The starting design was a 63-residue minibinder directed at a zinc-dependent protease from Clostridia.

Target sequence, possibly one domain of the protein: MLFNSKVEVLMQEDTVVVYISQGLSEESRKQAIKEALIKLYRQRFAEIVKERIEKYSLQLKVAPCKVVIKDQKTRWGSCSKKGNINLNWRLVMAPIDIIDYVVVHELCHLKFMNHSKDFWNLVKSILPNYTEGREWLKVNGNRLGI

Starting binder sequence: MKKPKFIIIKLDDGTEIIYPLQPQIQYSKEYEEIKKKFEEIAKKRGLKLKIDPFAFILPPKKK

Computed backbone of the complex, before any changes:
């Protein structure tokens, strides 16, 4: 008889504890761990994004319509003409400077929808070293995630 | 109450898989000290610490 495992999450003083039974197959256990981590890191990323969006929205004097945490393979962020910003949760695994680059990039689209000279001048005015963030994502982006 | 620093995944064989709740710590100057502390714990349990690539994997406690 196979025993089903439960995923239990407990908040303790300085830890979040996740209990996963070895009664699962190896593949089911790997999947349960992955799902638990994704949920926890999406929550963490939402907290980071709230803080970083507030900070840079004040500096840029913009207000996004809404900000949504997404799981997209093809991009780190997007900004619609309506001002809806999407951010890829896998960025939670990146240095804070890289998260800031993506946040600022998408916020700047609230002023310039195209990647014109004016767009990049605005990004540079907030993040003088923004090209380092772009290069870091080119080199390291495919390994971000759980 | 302090903010959590780690996610500990406890397997029923006693293995612990430890992820930083704040992944940015892996890019910090403190990361090597954190790694050394987990290496000491693994050594007391009789095996080497495994690292994969964002997790510290502690073998089961002997006692």
């Amino acid at each position: 008889m196979l025993f089903n495992s439960k995923v239990e999450v407990l908040m303790q003083e300085d830890t979040v504890v996740v209990y996963i039974s070895q009664g699962l197959s190896e593949e089911s256990r790997k999947q349960a761990i992955k799902e638990a981590l994704i949920k926890l890191y999406r929550q963490r990323f939402a907290e980071i994004v709230k803080e970083r969006i507030e900070k840079y929205s004040l500096q840029l004097k913009v207000a996004p319509c809404k900000v949504v945490i997404k799981d997209q393979k093809t991009r780190w962020g997007s900004c619609s003409k309506k001002g809806n910003i999407n951010l890829n949760w896998r960025l939670v695994m990146a240095p804070i400077d890289i998260i800031d680059y993506v946040v600022v990039h998408e916020l700047c689209h609230l002023k310039f929808m195209n990647h014109s000279k004016d767009f990049w001048n605005l990004v540079k005015s907030i993040l003088p070293n923004y090209t380092e963030g772009r290069e870091w994502l080119k080199v390291n982006g495919n390994r971000l995630g759980i | 109450m302090k903010k959590p620093k780690f996610i500990i995944i406890k397997l029923d064989d006693g293995t612990e898989i430890i992820y930083p709740l704040q992944p940015q710590i892996q890019y910090s100057k403190e990361y090597e000290e954190i790694k050394k502390k987990f290496e000491e714990i693994a050594k007391k349990r009789g095996l080497k610490l495994k690292i994969d690539p964002f997790a510290f994997i502690l073998p089961p406690k002997k006692k």

The binder's first strand paired with a target strand through backbone hydrogen bonds, while its I7 and I9 faced a target helix carrying I33, L37, L40 and Y41. Its first helix, bearing P23, Q24 and Y27, met a second patch around target V92 to I96. Nothing was measured experimentally: all structures and binding outcomes were computed.

The first design combined F6Y, D13W and Y27P. Binder F6 had paired with target D14 and V16, D13 had no steady partner, and Y27 had hydrogen-bonded to the target M93 backbone while touching A94, P95 and W136. The design ranked far worse than the start. Although Y6 reached target T15 and W13 met target R29, P27 made no lasting contact and binder Q24 lost its hydrogen bonds. Proline probably both removed an anchor and disturbed the helix.

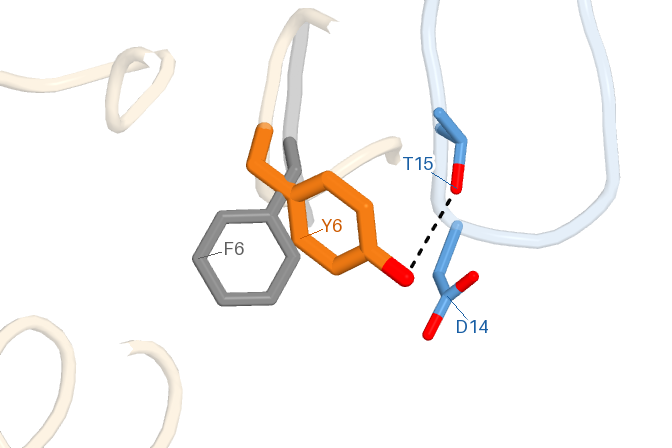
F6Y beside target D14 and T15, with the old side chain gray, the new one orange and target residues blue. In every panel, a dashed line is a polar contact in that particular model; a bond that most other predictions lack is treated as absent in the text.

I7V, I17V and P23R altered an isoleucine resting on target L37, L40 and Y41, another grazing target I33, and a proline against target Y41, V92 and M93. The predicted loss was large, and the binder could not be placed reliably. Reduced hydrophobic bulk or a charge in a nonpolar site may have been responsible.

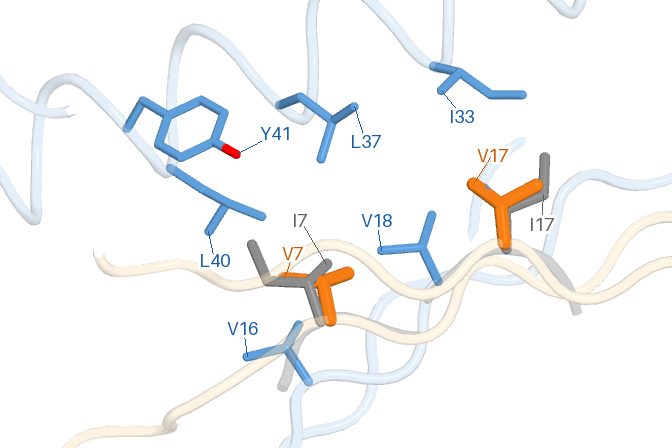
I7V and I17V near target I33, L37, L40 and Y41.

Next came K5Y, I9M and Q24P. Binder K5 had paired with target D14, I9 had nestled among target V18, I20, I33 and L37, and Q24 had bonded to the target backbone at V92 and A94. This was a far poorer predicted binder. Its placement was uncertain, but proline cannot supply glutamine's side-chain hydrogen bonds, which may have contributed.

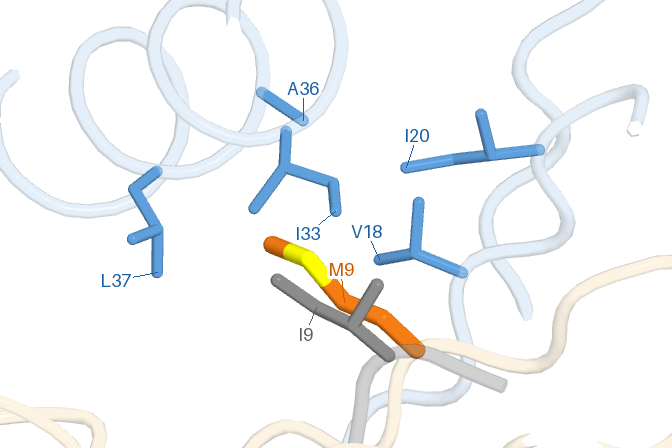
I9M among target V18, I20, I33 and L37.

L11E, Q24N and Y31F changed the same glutamine, a leucine brushing target R29 and I33, and a tyrosine without steady target contact. The result was far inferior by the score. E11 formed a salt bridge with target R29, but N24 bonded to target I96 instead, and binder Y27 lost its hydrogen bond. The shorter amide apparently could not hold the helix in its original position.

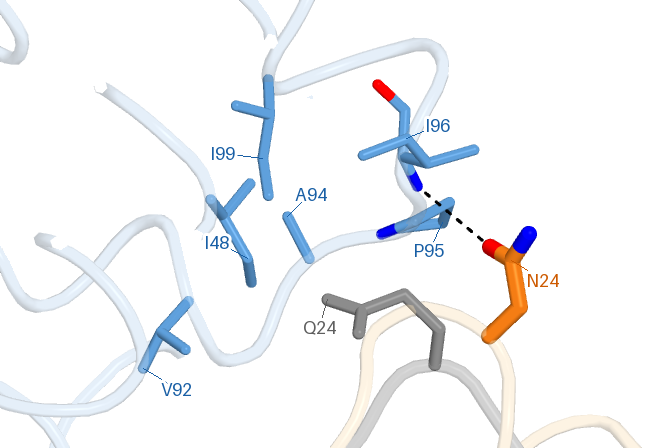
Q24N beside target V92, A94, P95 and I96.

In K10G, Q24E and F54L, Q24 was replaced along with a lysine lying across target V17 and Y19 and a phenylalanine touching target M93. By the model, binding became much less likely. G10 kept strand pairing but lacked side-chain contacts, L54 still met target M93, and E24 formed a salt bridge with target R44. Charged glutamate cannot donate side-chain hydrogen bonds, so this was plausibly a poor exchange.

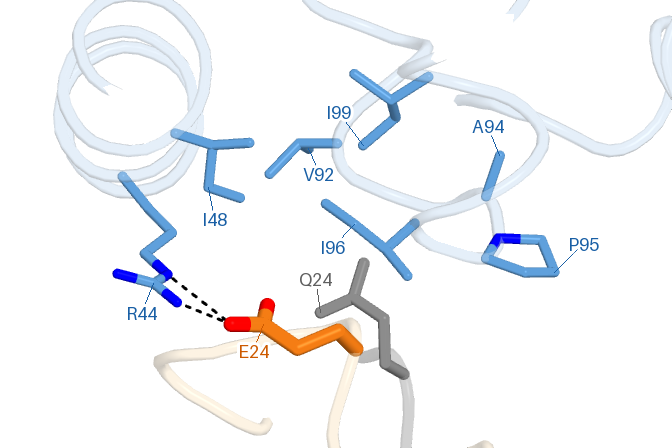
Q24E with target R44, V92 and A94.

F6Y, Q22N and Y27F involved the strand-paired F6, a glutamine against target R44, and the tyrosine bonded to target M93. The design ranked worse. Y6 touched target T15 and N22 bonded to target R44, while F27 shifted toward target R143 and L144, retaining W136. Without its hydroxyl, the ring had probably lost its tether to the target backbone.

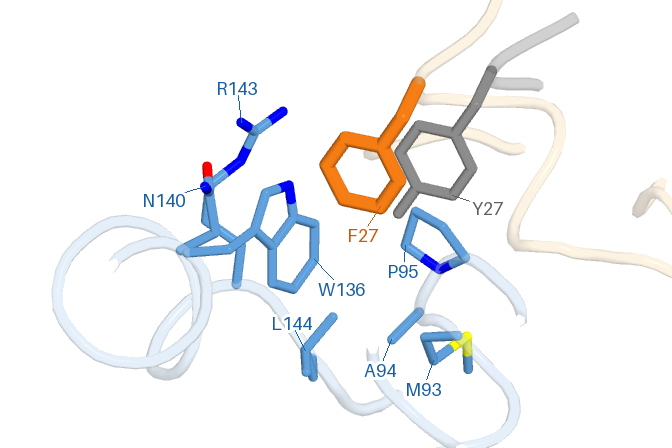
Y27F near target M93, W136, R143 and L144.

I8V, L11I and L21Y followed. Binder I8 had touched target T15 and paired with V16 and V18, whereas L11 had only skimmed target R29 and I33, and L21 target V16, Y41 and R44. This better predicted binder became the best design so far, and all three replacements were carried forward. V8 preserved the old contacts, I11 settled against target R29, and Y21 lay along target R44 and hydrogen-bonded to E47. Tyrosine's ring and hydroxyl plausibly suited that charged pair, although its contribution was not isolated.

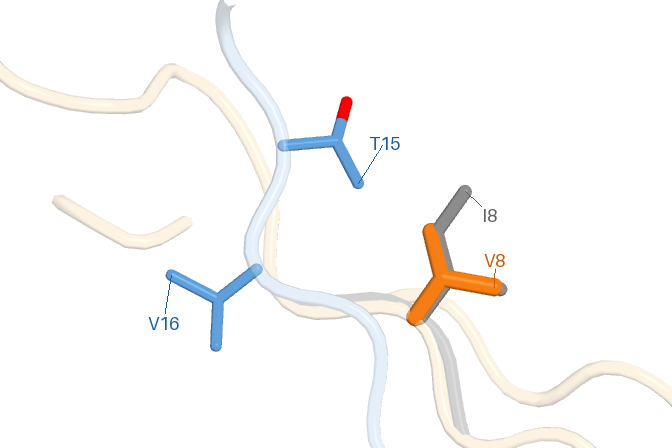
I8V beside target T15 and V16.

On that background, I9Y, I11Y and Y19F replaced I9 in its hydrophobic cluster, I11 against target R29, and Y19 against target L37. A large predicted loss resulted. All three new rings met target I33, while binder I7 lost target L37 and Y41 and binder Y21 lost its hydrogen bond. Aromatic crowding may have displaced these neighbours.

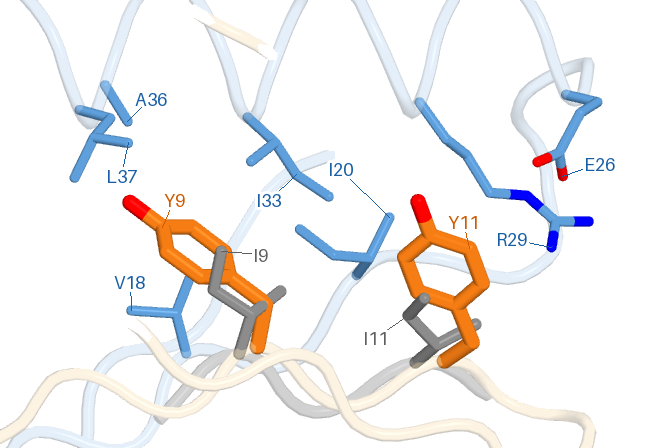
I9Y and I11Y near target V18, I20, R29 and I33.

F6Y, K10L and Y27R changed residues that had respectively paired with target V16, covered target V17 and Y19, and bonded to target M93. The design ranked far below the best design so far. Y6 and L10 maintained the strand pairing, but R27 merely grazed target W136, and binder Q24 lost its bonds to the target backbone. Flexible, charged arginine seemed a poor substitute for the ring.

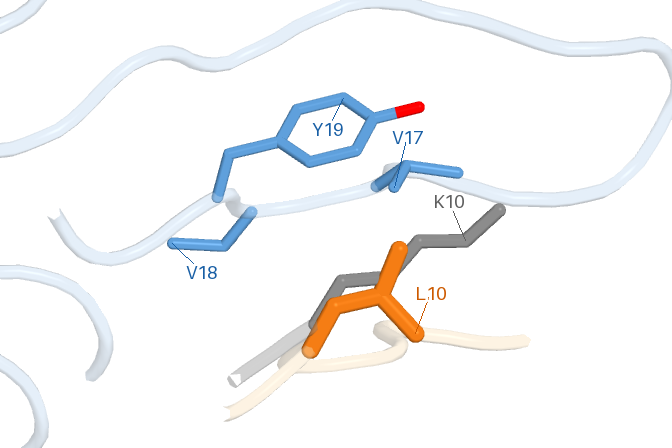
K10L beside target V17, V18 and Y19.

Another design carried K5R, I7E and Q26T. Binder K5 had paired with target D14, I7 had occupied its site on the target helix, and Q26 had scarcely reached target M93. It was much less likely to bind, by the model. No dependable arrangement emerged, possibly because burying glutamate against target L37, L40 and Y41 would be costly.

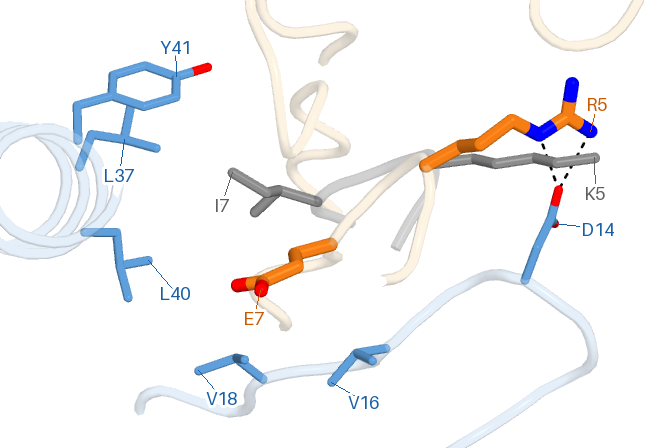
I7E and K5R with target D14, L37, L40 and Y41.

P4Q, Q22N and P23N replaced a proline touching target M11, T15 and V16, the glutamine against target R44, and the proline against target Y41, V92 and M93. The design was inferior by the score. Q4 gained a bond to the target Q12 backbone, but N22 made little contact, N23 had no steady partner, and binder Y21 lost its hydrogen bond. Polar asparagine probably fitted the nonpolar site of P23 poorly.

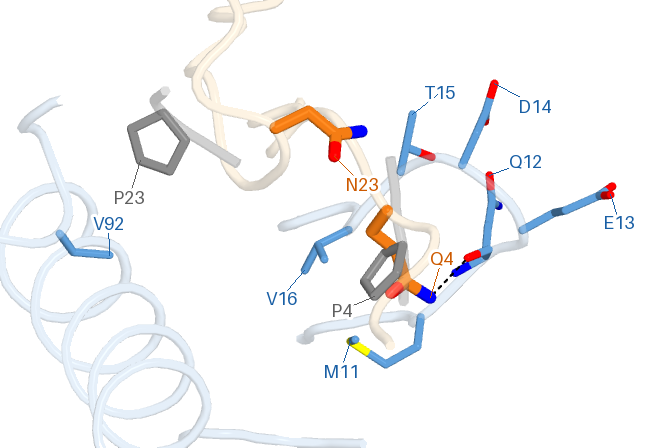
P4Q and P23N with target M11, Q12, V16 and V92.

K3R, P4R and K10Y altered a lysine salt-bridged to target E47 near the like-charged R44, together with P4 by target M11 and K10 over target V17 and Y19. The ranking was essentially unchanged, and the replacements were not kept. R3 bridged to target E51 but remained near R44, R4 bonded to the target Q12 backbone, and Y10 covered the same residues as lysine. These looked like roughly even exchanges.

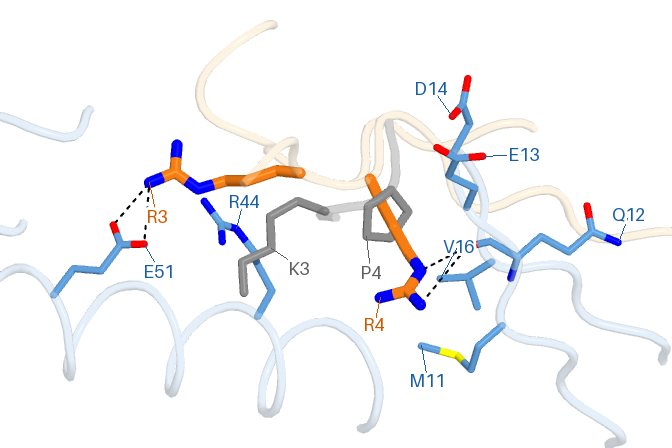
P4R and K3R near target M11, Q12, R44 and E51.

V8I, Y19F and Y21L affected the valine by target T15, the tyrosine on target L37, and the tyrosine engaging target R44 and E47. A poorer predicted binder resulted. I8 and F19 kept their predecessors' contacts, whereas L21 hardly reached target R44 and had no bond to E47. This again suggested a role for tyrosine at position 21.

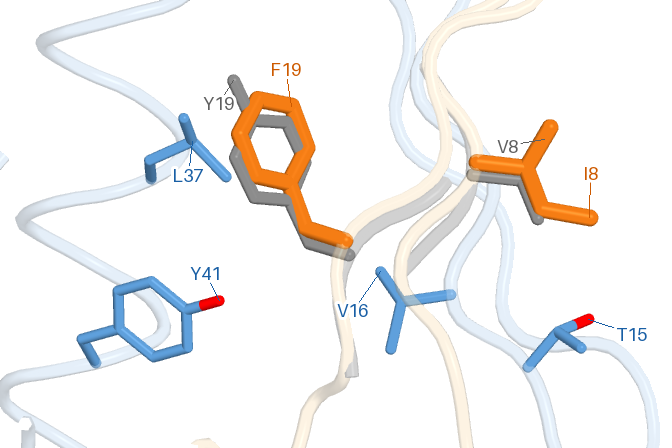
V8I and Y19F with target T15, V16, L37 and Y41.

I7F, Y21L and Q24N changed the residues meeting, respectively, target L37, L40 and Y41, target R44 and E47, and the target V92 and A94 backbone. The design ranked far worse. With no trustworthy placement, contacts could not explain the loss, although phenylalanine may have been too bulky at position 7.

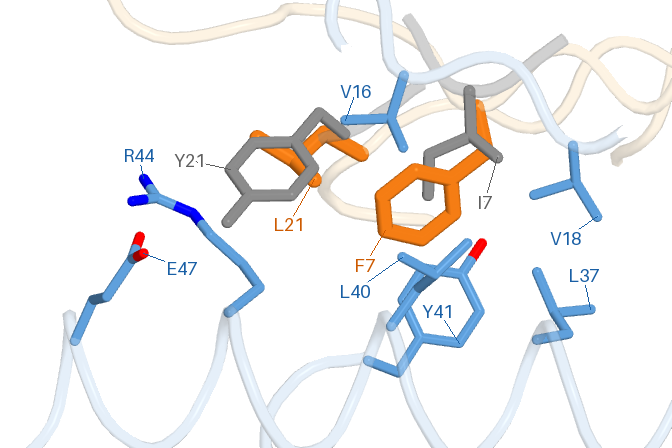
I7F and Y21L near target L37, L40, Y41, R44 and E47.

F6W, K10Q and F54W came next. Binder F6 had paired with target V16, K10 had covered target V17 and Y19, and F54 had touched target M93. The design was superior by the score and became the best design so far, with all three replacements retained. W6 paired with target D14 and V16, Q10 kept target V18 and Y19, and W54 extended from target M93 to L144 and bonded to the G145 backbone. The larger indole, with its hydrogen-bond donor, offered a plausible but untested explanation.

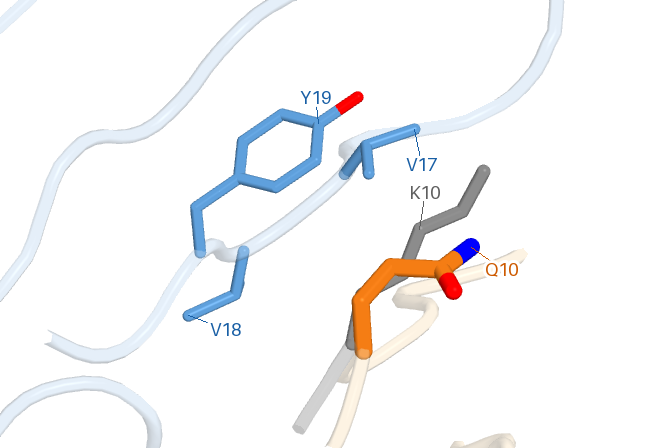
K10Q beside target V17, V18 and Y19.

From there, D12E, Y21F and Y27T replaced an aspartate brushing target Q22 and the tyrosines bonded to target E47 and M93. The predicted loss was large. E12 gained a salt bridge with target R29, but F21 lacked the hydrogen bond and T27 had no steady contact. Binder Q24 and W54 also lost contacts, suggesting that Y27 had supported the surrounding patch.

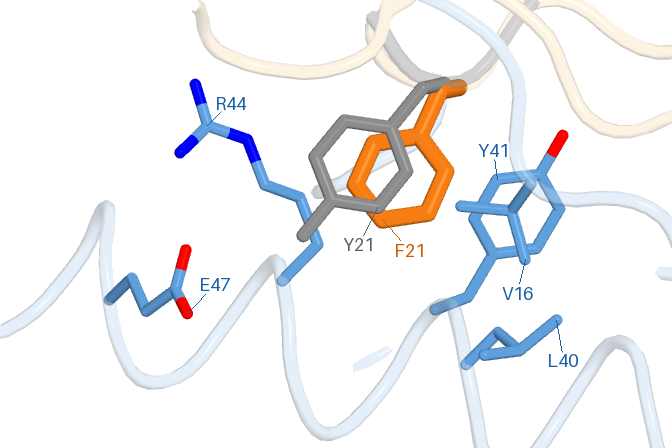
Y21F near target V16, R44 and E47.

P4F, Q10M and Y21K changed the proline on target M11 and V16, the glutamine on target Y19, and the tyrosine on target R44 and E47. The model judged binding less likely. M10 added pairing with target I20, but F4 found no steady partner and K21 touched only target V16. Lysine may have been disfavored beside the target's positive R44.

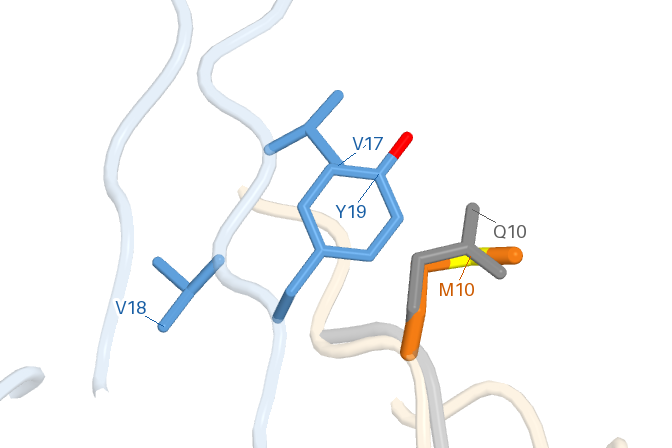
Q10M beside target V17, V18 and Y19.

I7M, V8T and Q26E altered I7 on the target helix, V8 beside target T15, and Q26 at the edge of target M93. The design was far inferior by the score, and its position remained unresolved. Flexible methionine may have fitted less well than branched isoleucine, though the other replacements could have contributed.

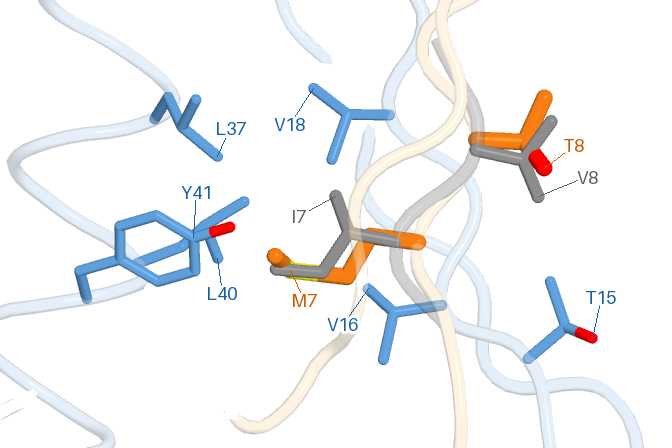
I7M and V8T with target T15, L37, L40 and Y41.

K5R, I7V and Q22W replaced the lysine paired with target D14, the isoleucine on target L37, L40 and Y41, and a glutamine now just grazing target R44. This was a much poorer predicted binder. R5 kept its contacts and W22 met target R44 and I48, but V7 reached only target L40 and binder Y21 lost its hydrogen bond. Valine probably underfilled the site.

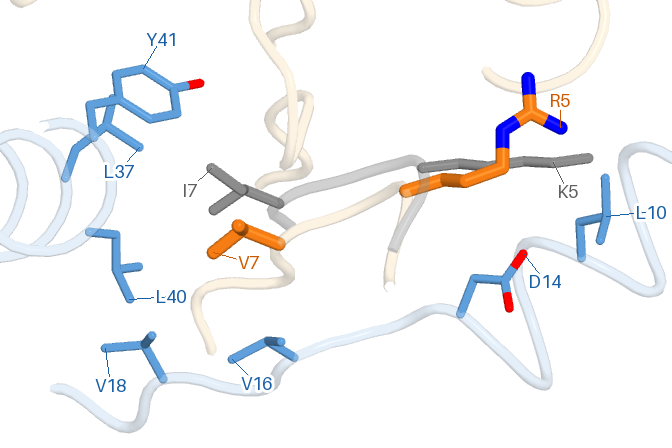
I7V and K5R near target D14, L37, L40 and Y41.

The best design overall carried F6W, I8V, K10Q, L11I, L21Y and F54W. It ranked far better than the start and had a confidently predicted interface.

Final binder sequence: MKKPKWIVIQIDDGTEIIYPYQPQIQYSKEYEEIKKKFEEIAKKRGLKLKIDPWAFILPPKKK

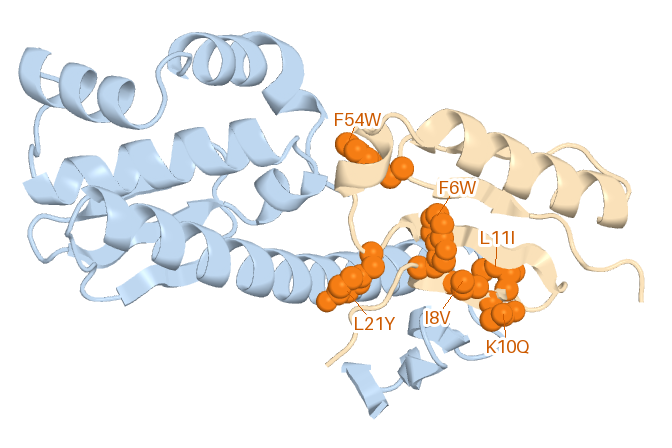
The final complex, with the target pale blue, the binder pale orange and side chains differing from the start as orange spheres.

The predictions favored a binder strand paired along target D14 to V18, with isoleucines at positions 7 and 9 filling the adjacent hydrophobic surface. Positions 6 and 10 kept their backbone pairing with varied side chains. At the second patch, they favored a compact proline at 23, glutamine's full-length amide at 24, and tyrosine's ring and hydroxyl at 27. Aromatic residues able to hydrogen-bond accompanied both predicted gains: tyrosine at 21 against target R44 and E47, and tryptophan at 54 against target M93, L144 and G145. Because replacements always came in groups, these preferences remained inferences. The predictions argued against reshaping or charging position 7, crowding positions 9 and 11 with rings, removing the hydroxyls at 21 and 27, and trading hydrogen bonds to the target backbone for salt bridges.